The target is the metazoan U6 snRNA-associated Sm-like protein LSm8.

Target sequence: MTSTLESYMNRMVNVVTGDGRIIVGLLKGFDQLINLVIEDAHERSYSETEGVLTTPLGLYIIRGENVAIIGEIDEELDKRVDLENVKAAPLAPIWIPQ

Starting nanobody (both chains numbered sequentially, with no antibody scheme): EVQLVESGGGLVQAGGSLRLFCAASGFSISNYLMAWLRQAPGKRREWVAMIFPDGTAYYADSVKDRFTISRDNAKNTVSLQMNSLKPEDTAIYFCAAFSFPDPGEHEQKEHWGQGTQVTVSS

Here is the predicted structure of the unmutated complex.
């Protein structure tokens, strides 16, 4: 029943949080509440005027309550994206933080 | 004051066993991811085992099936049972605690012990 997250183990994932953050890194662990441990994590910050800013986070933990979307990154395609030239509006918060 | 204190390290022959202990004070481990990491001379620090508050545990491939991480939230301790030790397990072993950030927070809290030496002779 929880096999989808197991299939993401040790793969590069993109996590969208409830407050609209984009966290990318290697999924190294999760628990029954879908709390996530992301290794070599970085945040990707979007703006309409500048390319994507990447901010290193190291070993980063995301509370399951704050996980809106998780998906596997296709590393071959991701390497081909020129993030310095990608411009887009930042994601709005998906739900109200407590 | 917040502290993590490791104990149980020492010299052991290959094939032997050790149990490491980590005692936390100044905070409760109940809401923390607890982990053991190690650093061999001239090598980068690497994670060894981690255990979530609900007891779910993960291990590095190099120690899987030989090491067992456990936590006792009531005693505020974490342990690492190390069996079938090999010379390549020789390292300083560190206990670490990582908090889960609240929604909207960008920083997690980290606490580290001073480390305990494990030496495995052939």
């Amino acid at each position: 029943m929880t096999s989808t997250l197991e299939s993401y183990m040790n793969r590069m994932v993109n996590v969208v949080t409830g407050d609209g953050r984009i966290i990318v890194g290697l999924l190294k662990g999760f628990d029954q509440l879908i709390n996530l441990v992301i290794e070599d994590a970085h945040e990707r910050s979007y703006s309409e005027t500048e390319g994507v800013l990447t901010t290193p986070l190291g070993l980063y933990i995301i509370r399951g309550e704050n996980v809106a979307i998780i998906g596997e990154i296709d590393e071959e395609l991701d390497k081909r994206v020129d993030l310095e030239n990608v411009k887009a509006a930042p994601l709005a918060p998906i739900w109200i933080p407590q | 004051e917040v502290q993590l204190v490791e104990s149980g390290g020492g010299l052991v022959q290959a094939g032997g066993s050790l149990r490491l202990f980590c005692a936390a004070s100044g905070f409760s481990i109940s809401n923390y991811l607890m982990a053991w990491l190690r650093q061999a001379p001239g090598k980068r620090r690497e994670w060894v085992a981690m255990i979530f508050p609900d007891g779910t545990a993960y291990y590095a491939d190099s120690v899987k099936d030989r090491f067992t991480i456990s936590r006792d939230n009531a005693k505020n301790t974490v342990s690492l049972q190390m069996n079938s030790l090999k010379p390549e397990d020789t390292a300083i072993y560190f206990c670490a605690a990582f908090s889960f950030p609240d929604p909207g927070e960008h920083e997690q809290k980290e606490h580290w012990g001073q480390g305990t030496q494990v030496t495995v002779s052939s």

None of these binders has been made or tested; all structures and binding effects are predictions.

P101V greatly improves predicted target engagement relative to the starting design. The proline, in CDR3, only grazes target Y60, I61 and R63. Valine rests against Y60, and its backbone hydrogen-bonds to the backbones of I61 and R63 and also to target N66. Next door, binder D102 gains packing and a salt bridge with R63, plus a backbone hydrogen bond to N66. Proline has no amide hydrogen and restricts the chain, so removing it probably lets CDR3 pair with the edge of the target's strand. This variant becomes the running best.

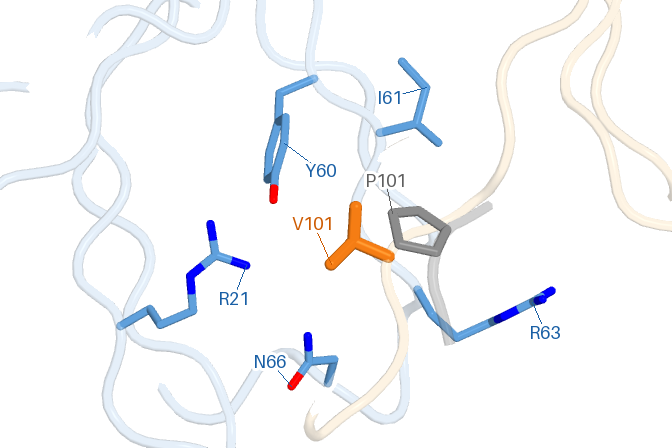
P101V with target R21, Y60, I61, R63 and N66, showing the old side chain in gray, the new one in orange and target residues in blue. Throughout, dashed lines are the polar contacts of just the one model drawn; the discussion ignores those that don't recur across predictions.

For the N31D variant, predicted affinity rises relative to the running best. The CDR1 asparagine hardly reaches target R63, whereas aspartate forms a salt bridge with it. The two side chains are nearly the same size, so the charge is the likely source of the gain. R63 now has two acidic partners on the binder, D31 and D102, and the mutation is carried forward.

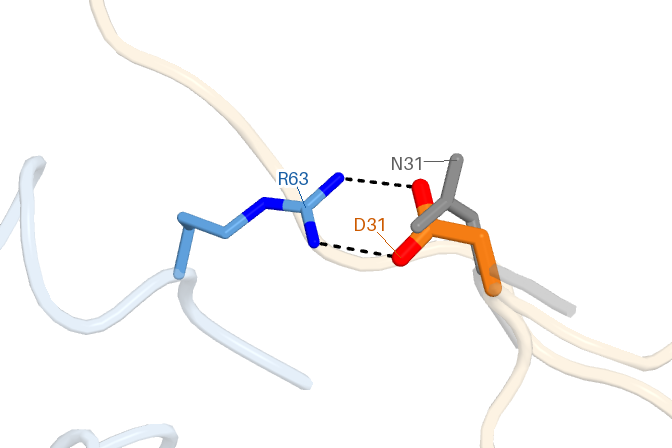
Binder mutation N31D beside target R63.

The F52G variant shows much poorer predicted binding. F52, in CDR2, lies across target G29, F30, D31, N35 and V37, and glycine keeps no stable contact with any of them. Elsewhere, binder L33 leaves target V37, binder Y58 leaves target M9, and binder G104 loses its backbone hydrogen bond to target D19. The ring seems both to cover this patch and to help seat the other loops, so F52 stays.

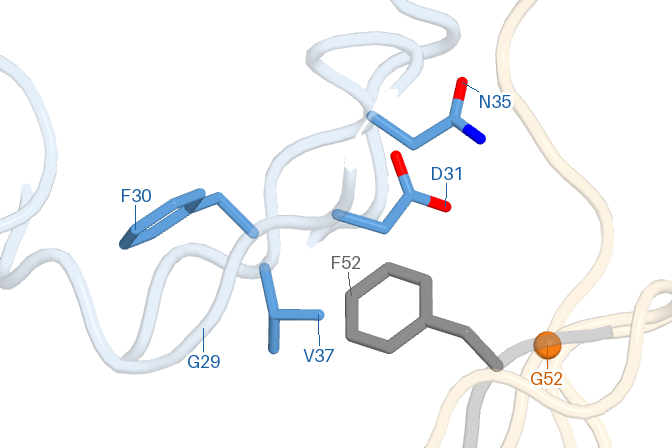
F52G with target G29, F30, D31, N35 and V37.

With V101P/D102E, modelled engagement is sharply reduced relative to the running best. Proline keeps a backbone hydrogen bond to target R63 but gives up valine's backbone pairing and its packing on target Y60. Glutamate still forms a salt bridge with R63, though the bond from position 102 to target N66 disappears, as does binder D31's salt bridge. The proline could explain much of this, given the earlier result at 101, but the glutamate's share cannot be separated out. Neither is kept.

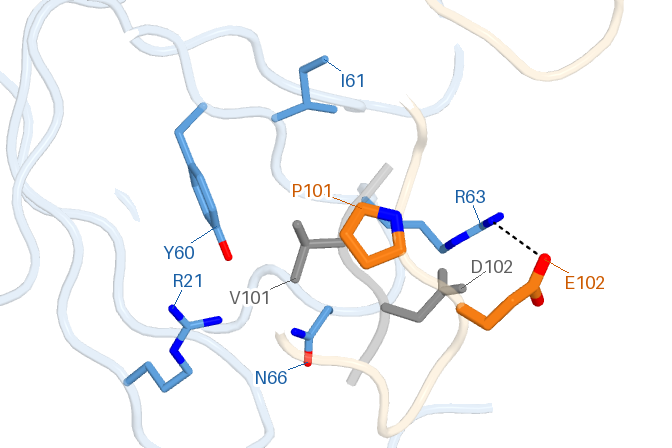
V101P/D102E with target R21, Y60, I61, R63 and N66.

For the L33I variant, computed affinity falls. This CDR1 leucine spans two hydrophobic target residues, V37 and I61, while isoleucine reaches only I61. A new contact between binder V101 and I61 does not make up the difference. The isomers are similarly hydrophobic, which suggests that shape matters here, with leucine's branch farther from the backbone better placed to touch both. Leucine stays.

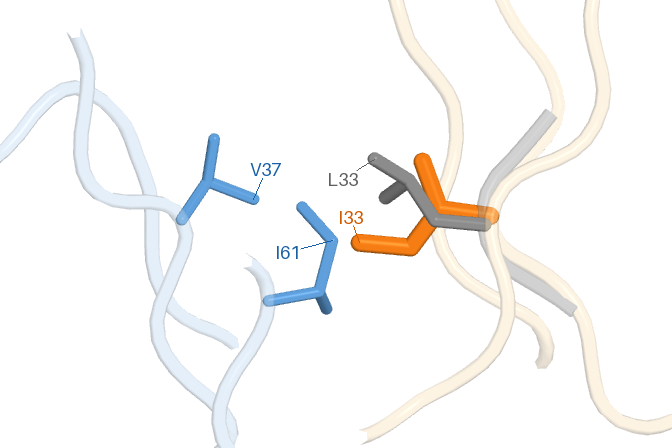
Binder mutation L33I with target V37 and I61.

The D102L variant is predicted to bind far more poorly than the running best. Leucine lies against target R63 and E65 and preserves the backbone hydrogen bond to target N66, but it cannot form aspartate's salt bridge with R63. The bridge from binder D31 to that arginine goes too. Nonpolar packing appears to be a poor substitute for this cluster of charges, and D102 is retained.

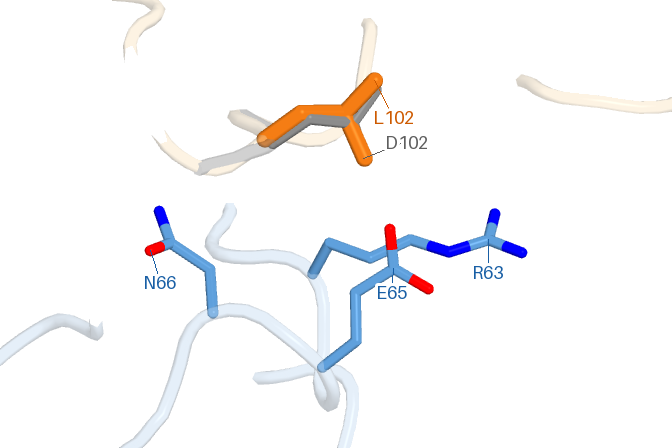
D102L with target R63, E65 and N66.

D54L leaves predicted engagement comparable to the running best. The CDR2 aspartate sits near target D31, a like charge. Leucine removes that pairing and settles against target Q32 and L33, while binder T56 picks up a hydrogen bond to Q32. These changes look helpful, and the contacts do not explain why they bring no net gain. The mutation is not carried forward.

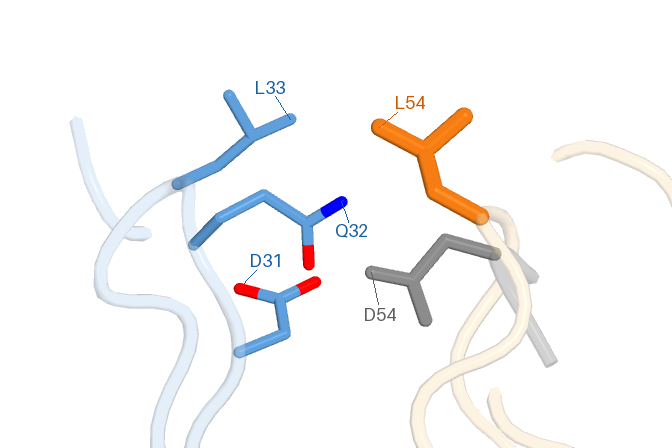
D54L with target D31, Q32 and L33.

For the G104A variant, expected affinity falls steeply. The backbone of this CDR3 glycine hydrogen-bonds to target D19, whereas alanine has no lasting contact. Its binder neighbours suffer as well: D102 loses its backbone bond to target N66, and E105 and H106 lose their contacts with target R21. When one methyl group disturbs so much, the loop probably needs either glycine's unusual backbone angles or its lack of bulk. G104 stays.

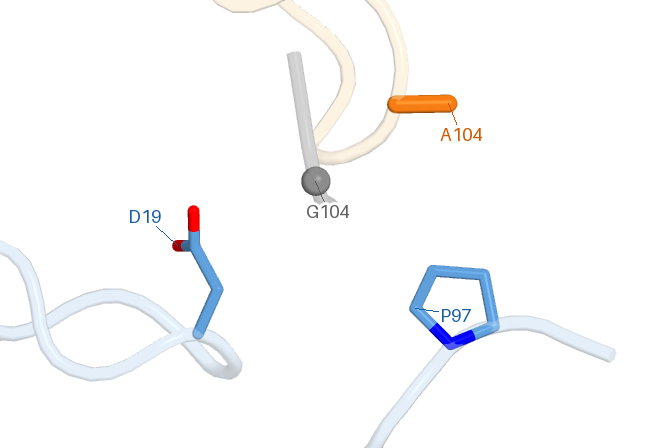
G104A with target D19 and P97.

The Y58V/F98Y variant shows better predicted binding. In CDR2, Y58 rests on target M9, G29 and F30 and hydrogen-bonds to the F30 backbone, while valine merely brushes target K28 and G29. In CDR3, tyrosine at 98 covers target L59 and I61 as phenylalanine does, and binder M50 gains contact with L59. A better fit around L59 is possible, but the contacts do not readily explain a gain, and neither mutation can be credited alone. Both join the running best.

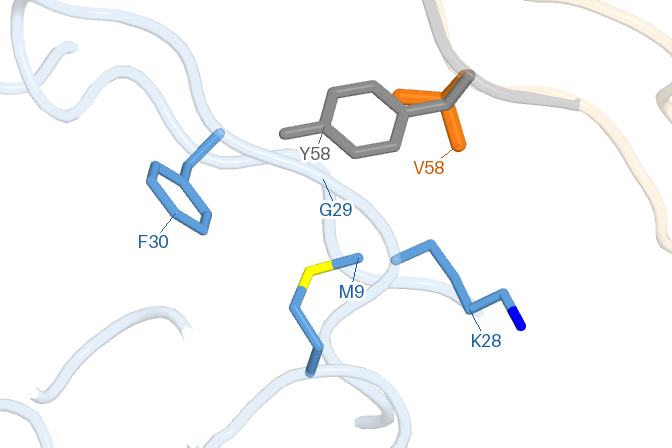
Y58V with target M9, K28, G29 and F30.

F52Y strongly reduces modelled engagement relative to the new running best. Tyrosine makes hydrogen bonds to the backbones of target G29, F30 and N35, yet it loses phenylalanine's packing against G29 and target V37. Binder D54 also loses its hydrogen bond to the backbone of target Q32. Making room for the hydroxyl may shift the ring, and hydrogen bonds in an interface often do little more than repay the cost of shedding water. F52 is kept.

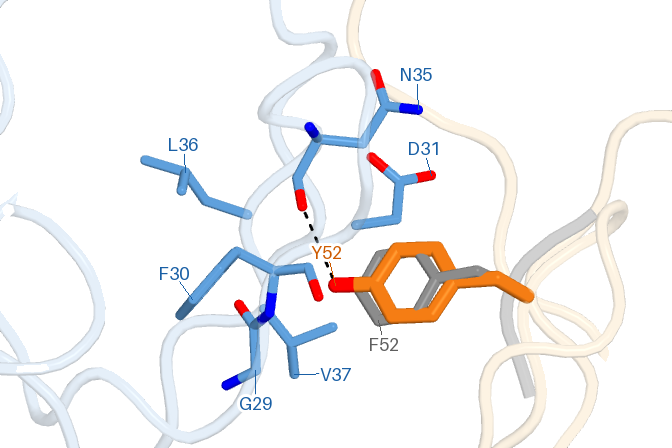
F52Y with target G29, F30, D31, N35, L36 and V37.

For the P53N/Q108Y variant, predicted affinity falls. Position 53, in CDR2, is only in marginal contact with either side chain. In CDR3, Q108 hydrogen-bonds to the backbones of target L59 and I61; tyrosine bonds to the backbone of target L57 instead, while still touching target Y60. Binder D54's bond to target Q32 and binder D102's packing on target R63 are also lost. The glutamine amide may suit the strand edge better, though losing the proline could also loosen CDR2. Both mutations are dropped.

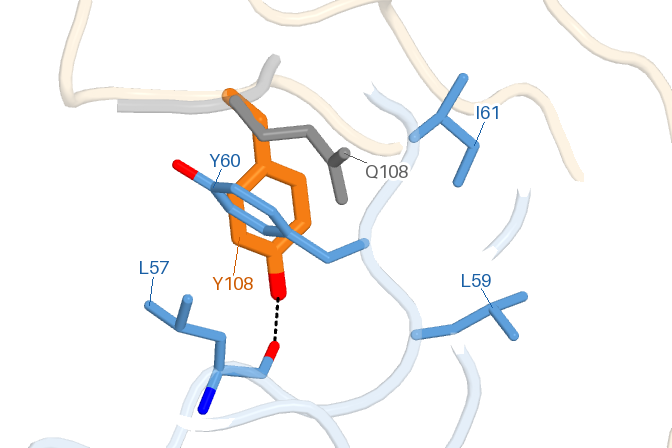
Q108Y with target L57, L59, Y60 and I61.

The F52H/T56N variant shows far poorer computed binding. In the running best, F52 covers its patch around target F30 and V37, and its CDR2 neighbour T56 only skims target F30 and D31. The variant cannot be placed on the target with confidence, so there are no reliable new contacts to compare. A smaller, more polar ring at 52 is a plausible cause, but T56N may contribute. The running best is unchanged.

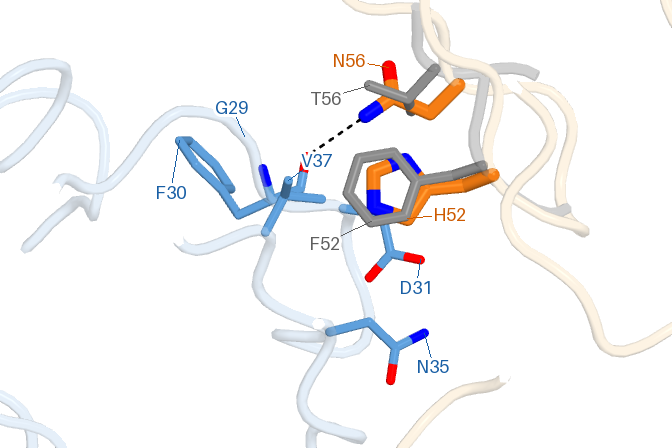
F52H/T56N with target G29, F30, D31, N35 and V37.

With Y98F/V101Y, predicted engagement is greatly reduced. Phenylalanine at 98 holds on to target I61 but not L59. Tyrosine at 101 reaches target R21 and I62 and hydrogen-bonds to target D19, but lacks valine's backbone pairing with target R63. The backbone bonds from binder D102, G104 and E105 to target N66, D19 and R21, respectively, also vanish, although D102 finds another bond to N66. The large ring may be displacing the rest of the loop, with an unknown contribution from Y98F. Neither mutation is kept.

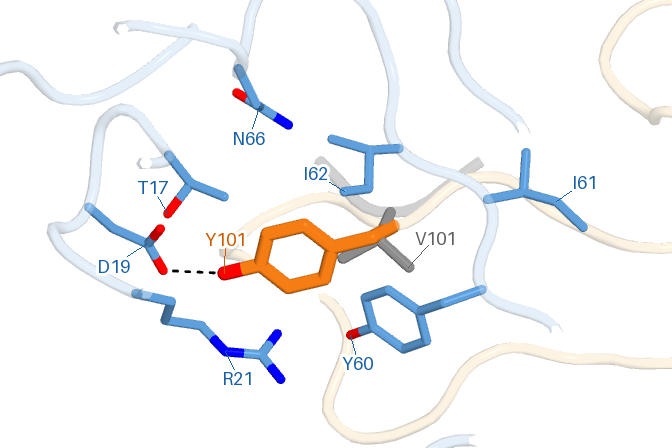
V101Y with target T17, D19, R21, Y60, I61, I62 and N66.

For the F52M/T56S variant, modelled affinity falls relative to the running best. Methionine maintains contact with target F30, D31, N35 and V37 but misses G29, and serine at 56 remains as peripheral as threonine. The hydrogen bonds from binder D54 to target Q32 and from binder G104 to target D19 are lost. A flexible hydrophobic chain may be only a partial stand-in for the flat ring, although the serine's effect is not isolated. F52 and T56 remain.

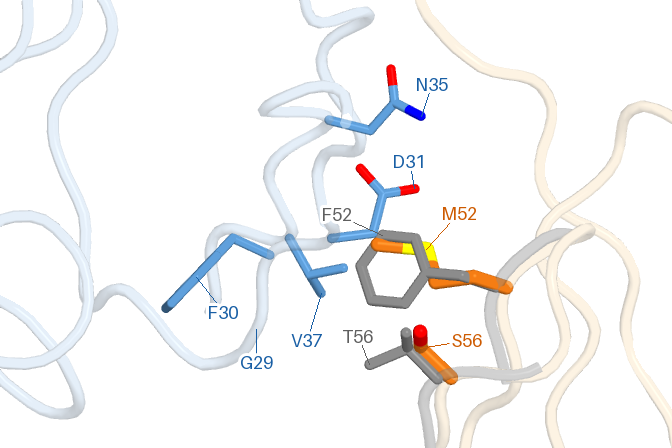
F52M/T56S with target G29, F30, D31, N35 and V37.

The P103H variant shows essentially unchanged predicted binding. The CDR3 proline leans on target N66 and P97. Histidine keeps P97, adds target G18, D19 and W95, and hydrogen-bonds to the backbones of G18 and W95. However, it leaves N66, and binder V101 loses its backbone bond to that residue. The gains and losses may simply cancel, and P103 stays.

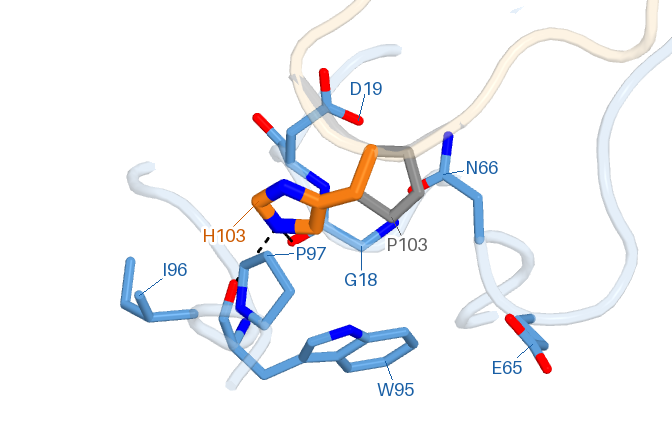
P103H with target G18, D19, E65, N66, W95, I96 and P97.

With F100M, computed engagement is comparable to the running best. Methionine in this CDR3 position touches the same target residues as phenylalanine: N35, I61 and R63. Around it, binder F52 gains contact with target L36 and binder T56 with target D31, while binder D102 loses its packing on R63. Hydrophobic bulk seems to be enough here, with or without a ring. The running best keeps F100.

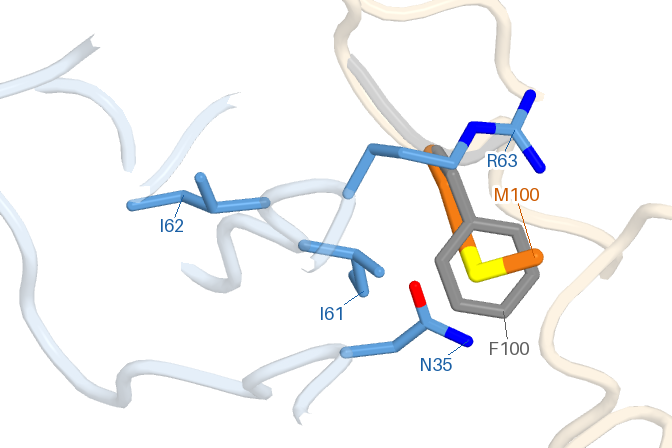
F100M with target N35, I61, I62 and R63.

For the P53Y variant, predicted affinity falls. Proline makes only glancing contact with target D31, and tyrosine finds no steady partner, although binder T56 now rests against that aspartate. With so little contact to lose, the interface does not explain the drop. Proline may help hold CDR2 in shape next to F52, which would also fit the variant containing P53N. P53 is retained.

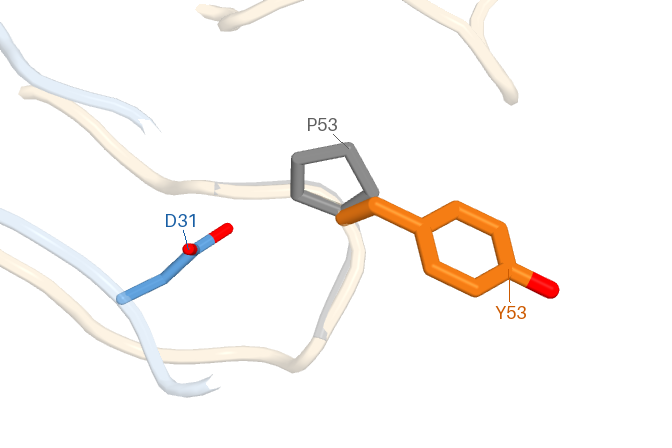
P53Y beside target D31.

The D31W/G104N variant is expected to bind much more poorly. Tryptophan at binder position 31 forfeits the salt bridge with target R63, asparagine at 104 forfeits the backbone bond to target D19, and neither makes a stable replacement contact. Backbone bonds from binder V101 and D102 to target N66, and from binder E105 to target R21, go as well. The disturbance in CDR3 resembles that of G104A, but both mutations probably carry a cost. Neither is adopted.

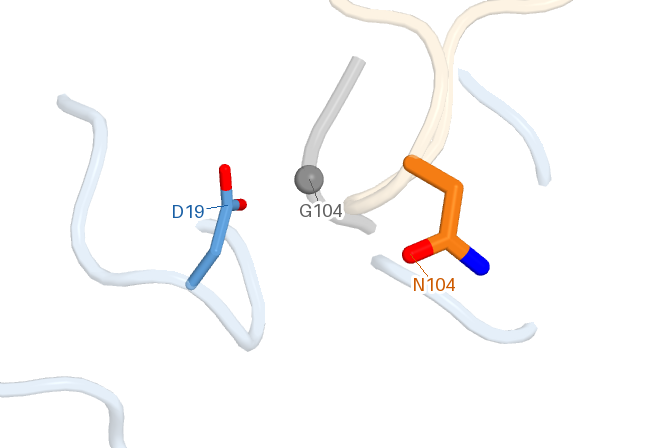
G104N beside target D19.

The best design overall is N31D/Y58V/F98Y/P101V. It is predicted to bind far better than the starting nanobody, and its interface is modelled with confidence.

Final sequence: EVQLVESGGGLVQAGGSLRLFCAASGFSISDYLMAWLRQAPGKRREWVAMIFPDGTAVYADSVKDRFTISRDNAKNTVSLQMNSLKPEDTAIYFCAAYSFVDPGEHEQKEHWGQGTQVTVSS

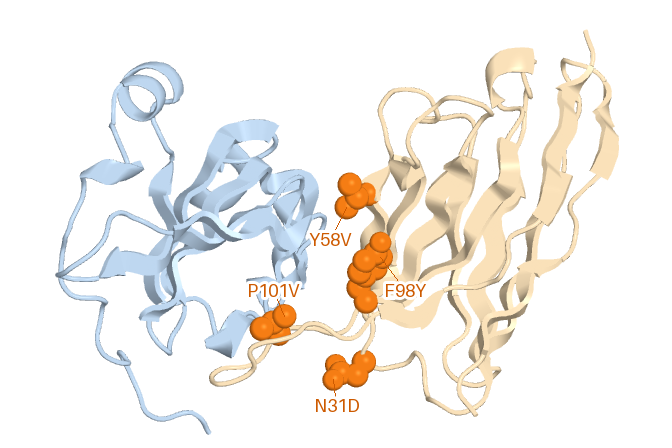
The whole final complex, with the target in pale blue, the binder in pale orange and the side chains that differ from the start as orange spheres.

Against LSm8, the predictions favor a CDR3 whose backbone can pair with target I61 and R63. That means a compact residue with a free amide hydrogen at binder position 101, such as valine, and glycine at 104, where the loop meets target D19 and R21. They also favor aspartates at binder positions 31 and 102, both paired with target R63. Binder Q108 adds hydrogen bonds to the target backbone at L59 and I61.

For packing, the predictions favor phenylalanine at binder position 52, over target G29, F30, D31, N35 and V37, with proline beside it at 53. Leucine at binder position 33 spans target V37 and I61, and binder Y98 covers target L59 and I61, though its benefit appears only together with V58. There is more latitude at binder positions 54, 100 and 103, where leucine, methionine and histidine, respectively, are about neutral.

The changes they disfavor most are proline at 101, even a methyl group at 104, a hydrophobic replacement for the aspartate at 102, and removing the ring at 52 or adding a hydroxyl to it. A bulky ring at 101 is suspect too, as is any new contact that comes at the expense of the CDR3 backbone pairing or the salt bridges to target R63.